# Designing a minibinder for the dihydroorotate dehydrogenase electron transfer subunit

The target is the electron transfer subunit of dihydroorotate dehydrogenase from Ignicoccus, or possibly one domain of it. The binder is an 86-residue minibinder.

Target sequence: MFNFKVKEVLRAKRLNKNTYHLYVRWDEKPPVGTFFMVWLPGFEAIPLSVSGWYRGAVRFTIQVRGPTTKALFWATKVGLMGPLGREAPPPLGKPTLVAGGIGIAPLLYMYEEWGGTLLYGGRSAKDLIPVEGAIISTDDGSKGKKGTVLDLLEEVGAKRDIYACGPPAMLKALGQMSREKDLRGYGSTETMVKCGMGICGACAISKRLLCKEPWIPLREI

Starting design: DETTEKLRKLRDQNAEDKEDKEKFEKRRDKALKKFLKQLKELAKEKGVNSPETREFLKFLMEMYGDGDTESSKELREIYKEYEAAQ

Modelled complex:
């Protein structure tokens, strides 16, 4: 709380049964690829990636997974600590953005800022949020191409900078692909962040602290 | 029949929302009750005008000061009392 600023929640917008956008007052545009610790009194503080910024509001895209993410929908005020992490290294050209599930959240902000090709995968159509311009895969084929978002990547054949966020297995496969095919890119995972200040070490992966460097070169995953 | 299914889904969503909002508000208020106890202990230990007490009171007023619960009303009364002690 003492590093948390109390900020007004301006809007909560349902996107599907388990996912919503939360718009919170924040006057300074956050760097692309950063996150906040978000605190609702009575609940644990949680890390949420910036999914967008619009006229003095930071947007988060939240999948309901437990009590805190369910409750944030009803909040009128929250504590924010951040922005945390470091700006994602910008692409050299138009990026290829690879989103698995809720990993779409930080990639929405990248898409808005950098454009490029957005590949978005999930288990089924009902698990996806609407994203205009995204190329879609679903494991069950209910929307877009049947298969994984990695199948889309193979089909597109992108050689540009890749930015990926999603399940650990997806990132691991992209890490291997990056090394084998000499692909430039960065990945971010859902690793737990507790302090957000690089102190507790709970966010450590591959000798990096994700609360300091949330975007890691794919070849190092 | 699609209209009937849509109306049923809306009614089910509204009932779930009401329950979820009530649980959220109860839990939020319970946290305030705990914070008010902590604020009073801090004020007794460090003084009403200490930087620690003033910062905690400011935070609580920003987070809860416009609420409608008995705990929020108590918070506003404490705020008036502590301001008067300046």
């Amino acid at each position: 709380m003492f590093n948390f600023k109390v900020k007004e929640v301006l809007r909560a917008k349902r996107l599907n049964k388990n996912t919503y956008h939360l718009y919170v007052r924040w006057d300074e545009k956050p760097p692309v690829g950063t996150f906040f610790m978000v605190w609702l009194p009575g609940f644990e503080a949680i890390p949420l990636s910036v999914s967008g910024w619009y006229r003095g509001a930071v947007r988060f895209t939240i999948q309901v997974r437990g009590p805190t993410t369910k409750a944030l929908f009803w909040a009128t005020k929250v504590g924010l600590m951040g922005p945390l992490g470091r700006e994602a290294p910008p692409p050299l050209g138009k990026p290829t953005l690879v989103a698995g599930g809720i990993g779409i959240a930080p990639l929405l902000y990248m898409y808005e800022e950098w454009g490029g090709t957005l590949l978005y995968g999930g288990r089924s159509a009902k698990d996806l949020i609407p994203v205009e311009g995204a190329i879609i895969s679903t494991d069950d084929g209910s929307k877009g191409k049947k298969g994984t978002v990695l199948d889309l990547l193979e089909e597109v054949g992108a050689k540009r900078d890749i930015y990926a966020c999603g399940p650990p297995a997806m990132l691991k496969a992209l890490g291997q692909m990056s090394r084998e095919k000499d692909l430039r890119g960065y990945g971010s995972t859902e690793t737990m962040v507790k302090c957000g200040m690089g102190i507790c070490g709970a966010c450590a992966i591959s000798k990096r602290l994700l609360c300091k460097e949330p975007w890691i070169p794919l070849r190092e995953i | 029949d699609e209209t009937t299914e849509k109306l049923r889904k809306l009614r089910d969503q509204n009932a779930e929302d009401k329950e979820d909002k009530e649980k959220f508000e109860k839990r939020r208020d319970k946290a305030l009750k705990k914070f008010l106890k902590q604020l009073k202990e801090l004020a007794k230990e460090k003084g009403v005008n200490s930087p620690e007490t003033r910062e905690f009171l400011k935070f609580l007023m920003e987070m809860y000061g416009d609420g409608d619960t008995e705990s929020s009303k108590e918070l506003r009364e404490i705020y008036k009392e502590y301001e008067a002690a300046q």

The target's site includes a loop running from L40 to F43, a helical surface bearing K70, A71 and W74, and strand residues V6, R14, W39, K77 and V78. The binder meets it mainly with two helices.

All structures and binding outcomes here are computed, and none has been tested by experiment. Each design makes one change to the incumbent, the best design so far, and is compared with it.

## Design 1: F24W

F24W, in the binder's first helix, is predicted to diminish binding. The phenylalanine rests against target L40, A71, W74 and A75. Tryptophan keeps these partners and adds F43, so lost contacts do not explain the result. The larger ring may fit this hydrophobic patch less comfortably.

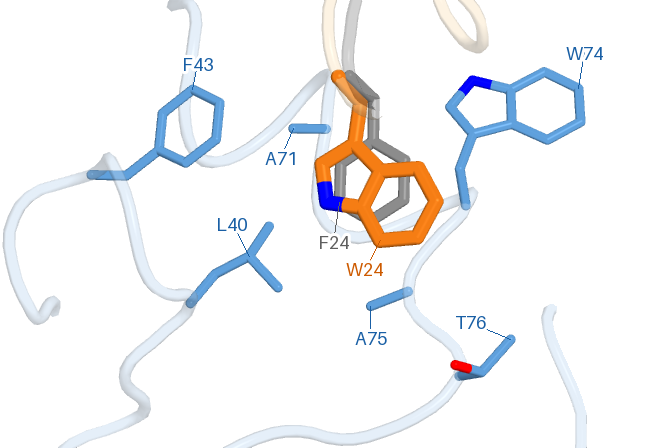
F24W beside target L40, F43, A71, W74 and A75, with the old side chain gray, the new one orange and target residues blue. Dashes in these pictures mark polar contacts in a single prediction; a bond that most other predictions lack is treated as absent in the text.

## Design 2: K6Q

With K6Q, predicted binding is essentially unchanged. Neither side chain at this first-helix position makes lasting contact with the target. Elsewhere, binder F56 loses touch with target M1, at no apparent cost.

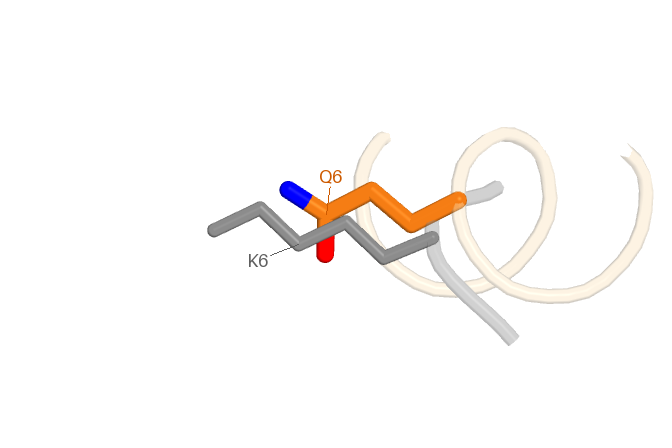
K6Q, with no target residue near enough to draw.

## Design 3: E62Q

E62Q, in the second helix, is predicted to leave the complex about as stable as before. Like glutamate, glutamine lies against target V6 and hydrogen bonds through its backbone to target K77. Neither interaction needs a negative charge. Binder D20 also slips away from target W74.

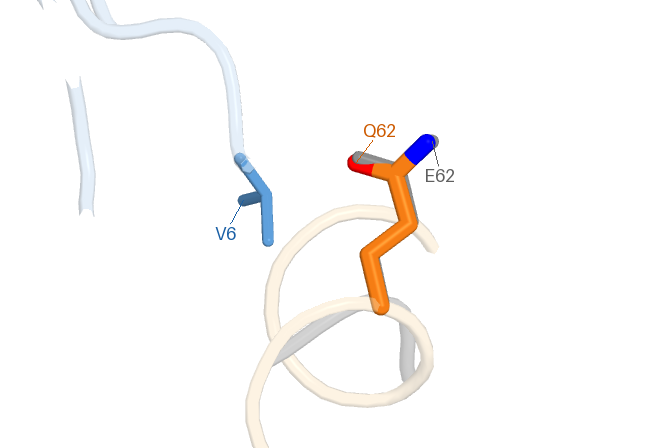
E62Q next to target V6.

## Design 4: E62K

The E62K design is predicted to bind about as tightly as the incumbent. Despite the reversed charge, the contacts with target V6 and K77 persist, while binder D20 again leaves target W74. A backbone hydrogen bond can survive very different side chains.

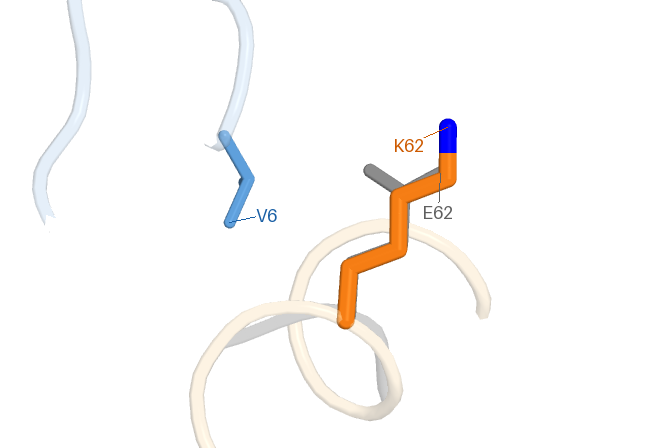
E62K next to target V6.

## Design 5: K21Y

K21Y makes no appreciable difference to predicted binding. The first-helix lysine leans on target W74, and tyrosine does the same. An aromatic ring seems to offer no more here than the hydrocarbon stretch of lysine.

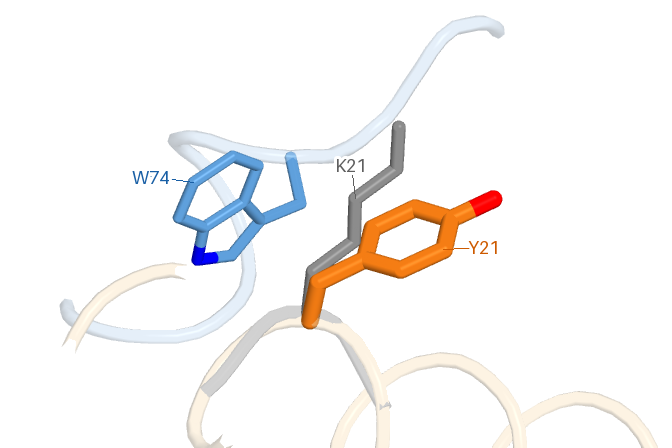
K21Y beside target W74.

## Design 6: A31S

Predicted stability holds steady with A31S. Both small side chains only graze target P41 and G42 from the first helix, and the hydroxyl gains no hydrogen bond to the target. Binder F35 loses contact with target W39, and binder Y64 with target P41, without an evident penalty.

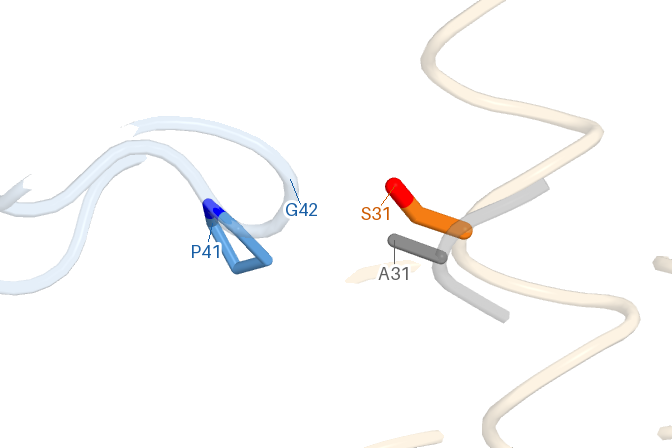
A31S near target P41 and G42.

## Design 7: E62D

E62D is predicted to have little effect on binding. The shorter aspartate still reaches target V6 and keeps the backbone bond to target K77, while binder D20 once more parts from target W74. Position 62 appears tolerant of differences in length as well as charge.

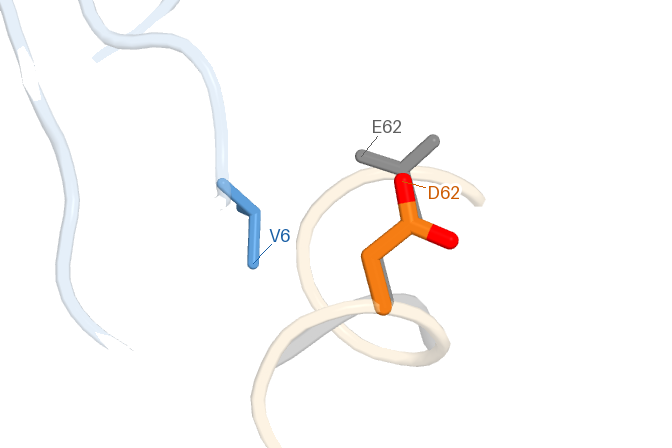
E62D next to target V6.

## Design 8: D17S

D17S is predicted to destabilize the complex. From the first helix, the aspartate forms a salt bridge with target R14 and touches target W74. Serine keeps only the W74 contact, and binder F56 separates from target M1. The missing charge pair is the likely cause in this incumbent.

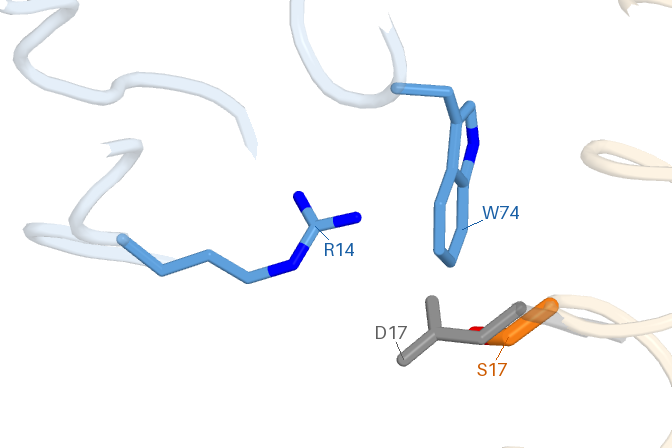
D17S with target R14 and W74.

## Design 9: F59L

The F59L design roughly matches the incumbent in predicted binding. This second-helix phenylalanine touches target M1, V6 and W39, whereas leucine reaches only W39. Binder M63 gains contact with W39, and binder F35 loses target P41. The hydrophobic side chains may be rearranging enough to compensate.

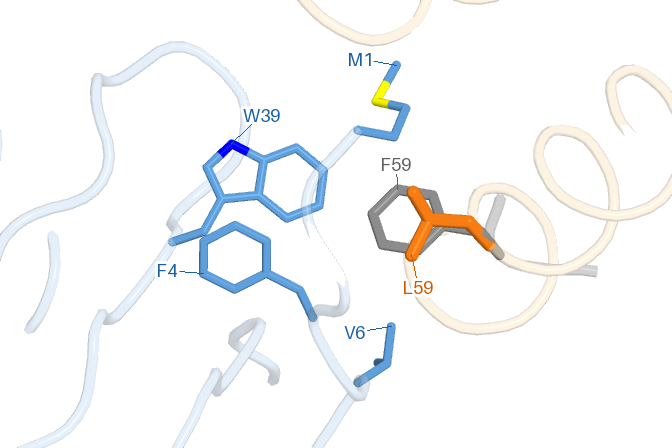
F59L among target M1, F4, V6 and W39.

## Design 10: F56A

F56A leaves predicted binding much as it is. Alanine gives up the phenylalanine's contact with target M1 and finds no replacement. This second-helix contact with the very end of the target chain appears dispensable.

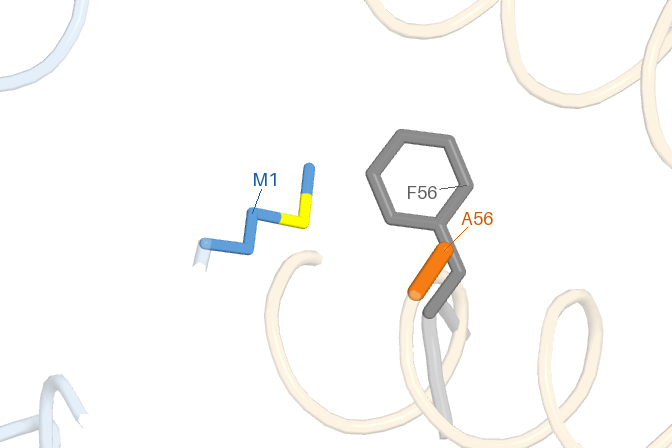
F56A near target M1.

## Design 11: D17A

With D17A, the design is predicted to bind more weakly. Like serine, alanine still touches target W74 but cannot form the salt bridge with target R14. No other contact is lost, which strengthens the inference that this incumbent benefits from the charge pair.

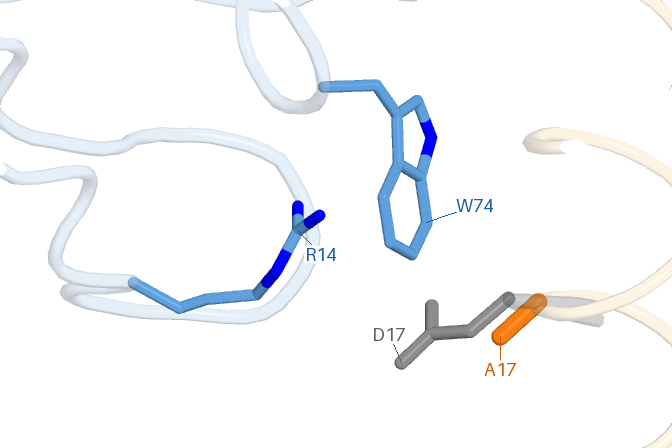
D17A with target R14 and W74.

## Design 12: F24M

F24M is predicted to boost binding, and this design becomes the incumbent. Methionine retains target L40, A71 and W74, releases A75 and gains F43. Binder A31 also settles against target P41.

Tryptophan reached F43 too, so that contact alone cannot account for the gain. More plausibly, the slim, flexible methionine conforms to the patch better than either rigid ring and lets the helix sit closer to the target's loop.

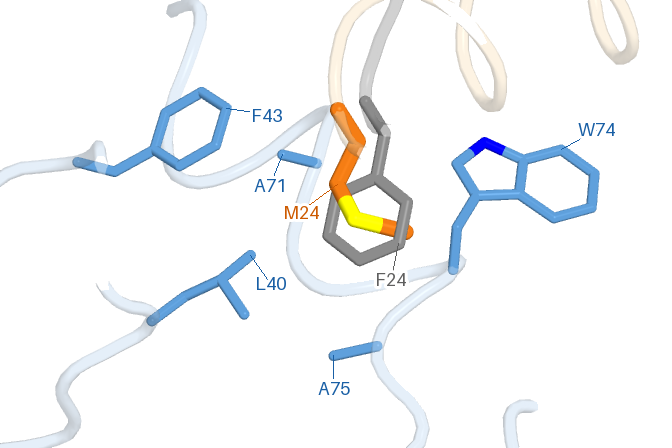
F24M among target L40, F43, A71, W74 and A75.

## Design 13: F35L

F35L is predicted to destabilize the complex severely. The first-helix phenylalanine spans target W39 and P41, but leucine reaches only P41. Binder M24 also loses target L40 and F43, and binder D20 loses target K70. Binder F59 gains contact with P41 and binder Y64 hydrogen bonds to its backbone, without making up the difference. The aromatic ring may help seat the whole first helix.

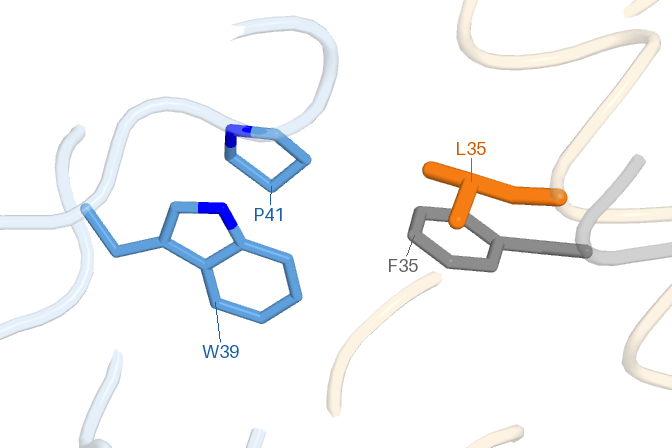
F35L beside target W39 and P41.

## Design 14: M63R

The M63R design is predicted to bind far more weakly. From the second helix, methionine nestles among target V6, P41, K77 and V78. The arginine variant cannot be placed reliably on the target, so its contacts are unknown. A positive charge is probably ill suited to these largely hydrophobic surroundings, especially beside a lysine.

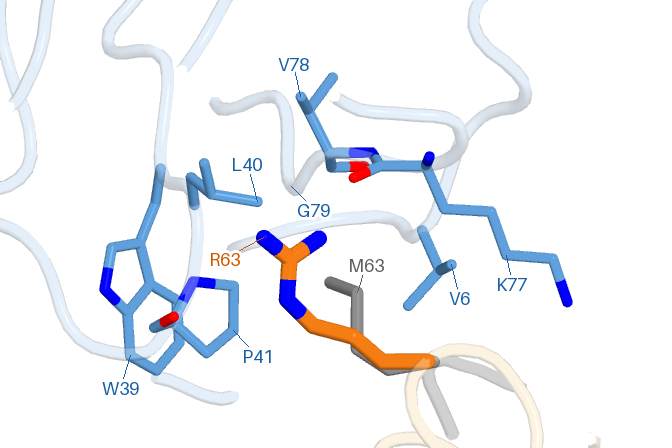
M63R laid onto the earlier design's pose, among target V6, W39, L40, P41, K77, V78 and G79.

## Design 15: R28H

R28H is predicted to stabilize the complex and is carried forward alongside M24. In the incumbent, this first-helix arginine touches only target L40. Histidine keeps that contact, lies against target P41 and hydrogen bonds to its backbone, although binder Y64 loses contact with P41. The compact ring seems to suit a loop that offers both a nonpolar surface and an exposed carbonyl.

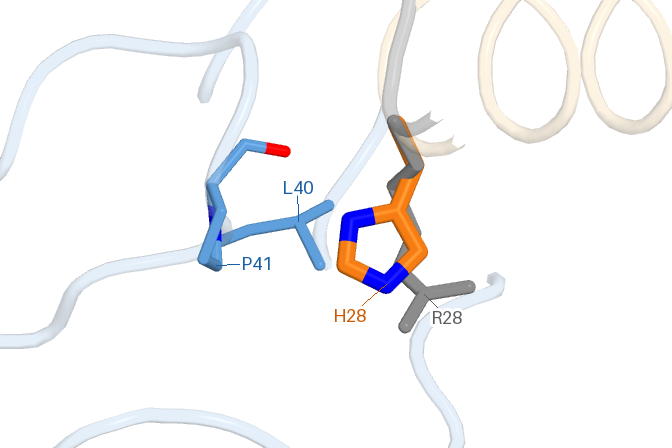
R28H beside target L40 and P41.

## Design 16: E19R

Predicted binding is little altered by E19R. Neither glutamate nor arginine at this first-helix position engages the target consistently, which probably explains why reversing the charge is tolerated.

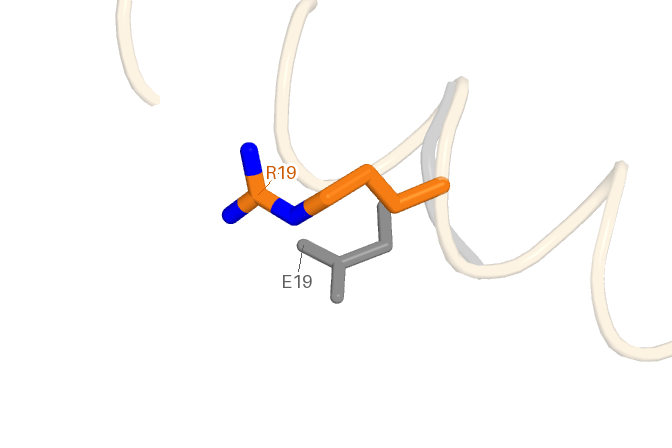
E19R, with no target residue near enough to draw.

## Design 17: A31Y

A31Y is predicted to diminish binding sharply. Alanine now sits directly against target P41, and the tyrosine variant yields no dependable bound structure. Since serine was tolerated in the starting design, size is the likely problem: a large ring may hold the helix away from the loop.

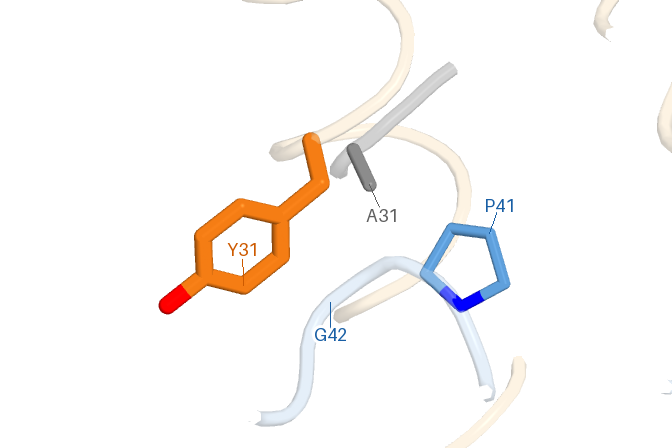
A31Y near target P41 and G42.

## Design 18: D17A

D17A, now made alongside M24 and H28, is predicted to bind about as tightly as the incumbent. The salt bridge with target R14 disappears as before, and alanine keeps target W74, while binder D20 loses it. The same change was costly in the starting design. Improved packing around the target's loop may have reduced reliance on the bridge, though the contacts alone do not establish this. The incumbent retains D17.

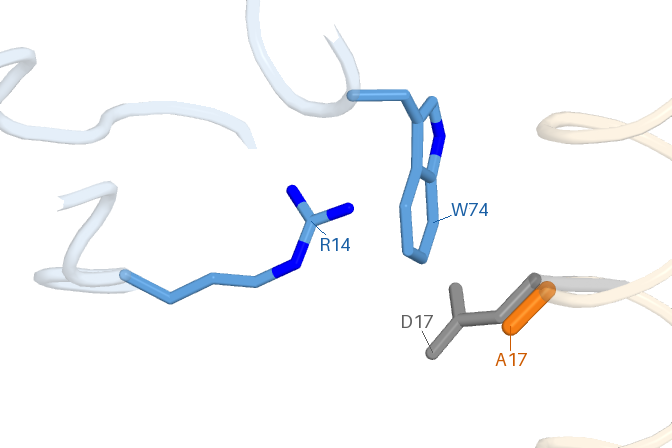
D17A with target R14 and W74.

## The final design

The best design overall is design 15, which carries F24M and R28H. It is predicted to bind far more tightly than the starting design, and its interface is modelled with confidence.

Final sequence: DETTEKLRKLRDQNAEDKEDKEKMEKRHDKALKKFLKQLKELAKEKGVNSPETREFLKFLMEMYGDGDTESSKELREIYKEYEAAQ

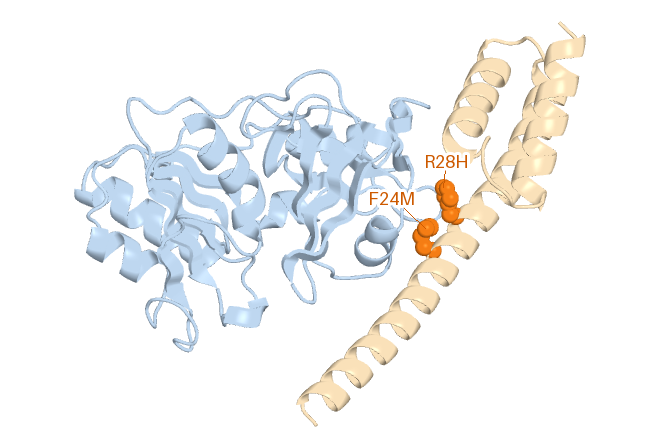
The final complex, with the target pale blue, the binder pale orange and the changed side chains as orange spheres.

## What this target wants from a binder

The predictions favor a close fit around the target's W39 to F43 segment. On the binder's first helix, that means flexible methionine at 24, histidine at 28 to hydrogen bond with the backbone of target P41, a small residue at 31 and phenylalanine at 35. On the second helix, they favor keeping hydrophobic M63 against target V6, P41 and V78.

An aspartate at binder position 17, paired with target R14, is worth retaining, although its predicted benefit fades once M24 and H28 are present. Binder R27, which hydrogen bonds to the backbone of target G42, and binder D66, which pairs with target K77, are never varied, so their importance is untested. Binder positions 6, 19, 21, 56, 59 and 62 tolerate the changes tried.

The predictions weigh against tryptophan at 24 and, most strongly, against tyrosine at 31, leucine at 35 and arginine at 63.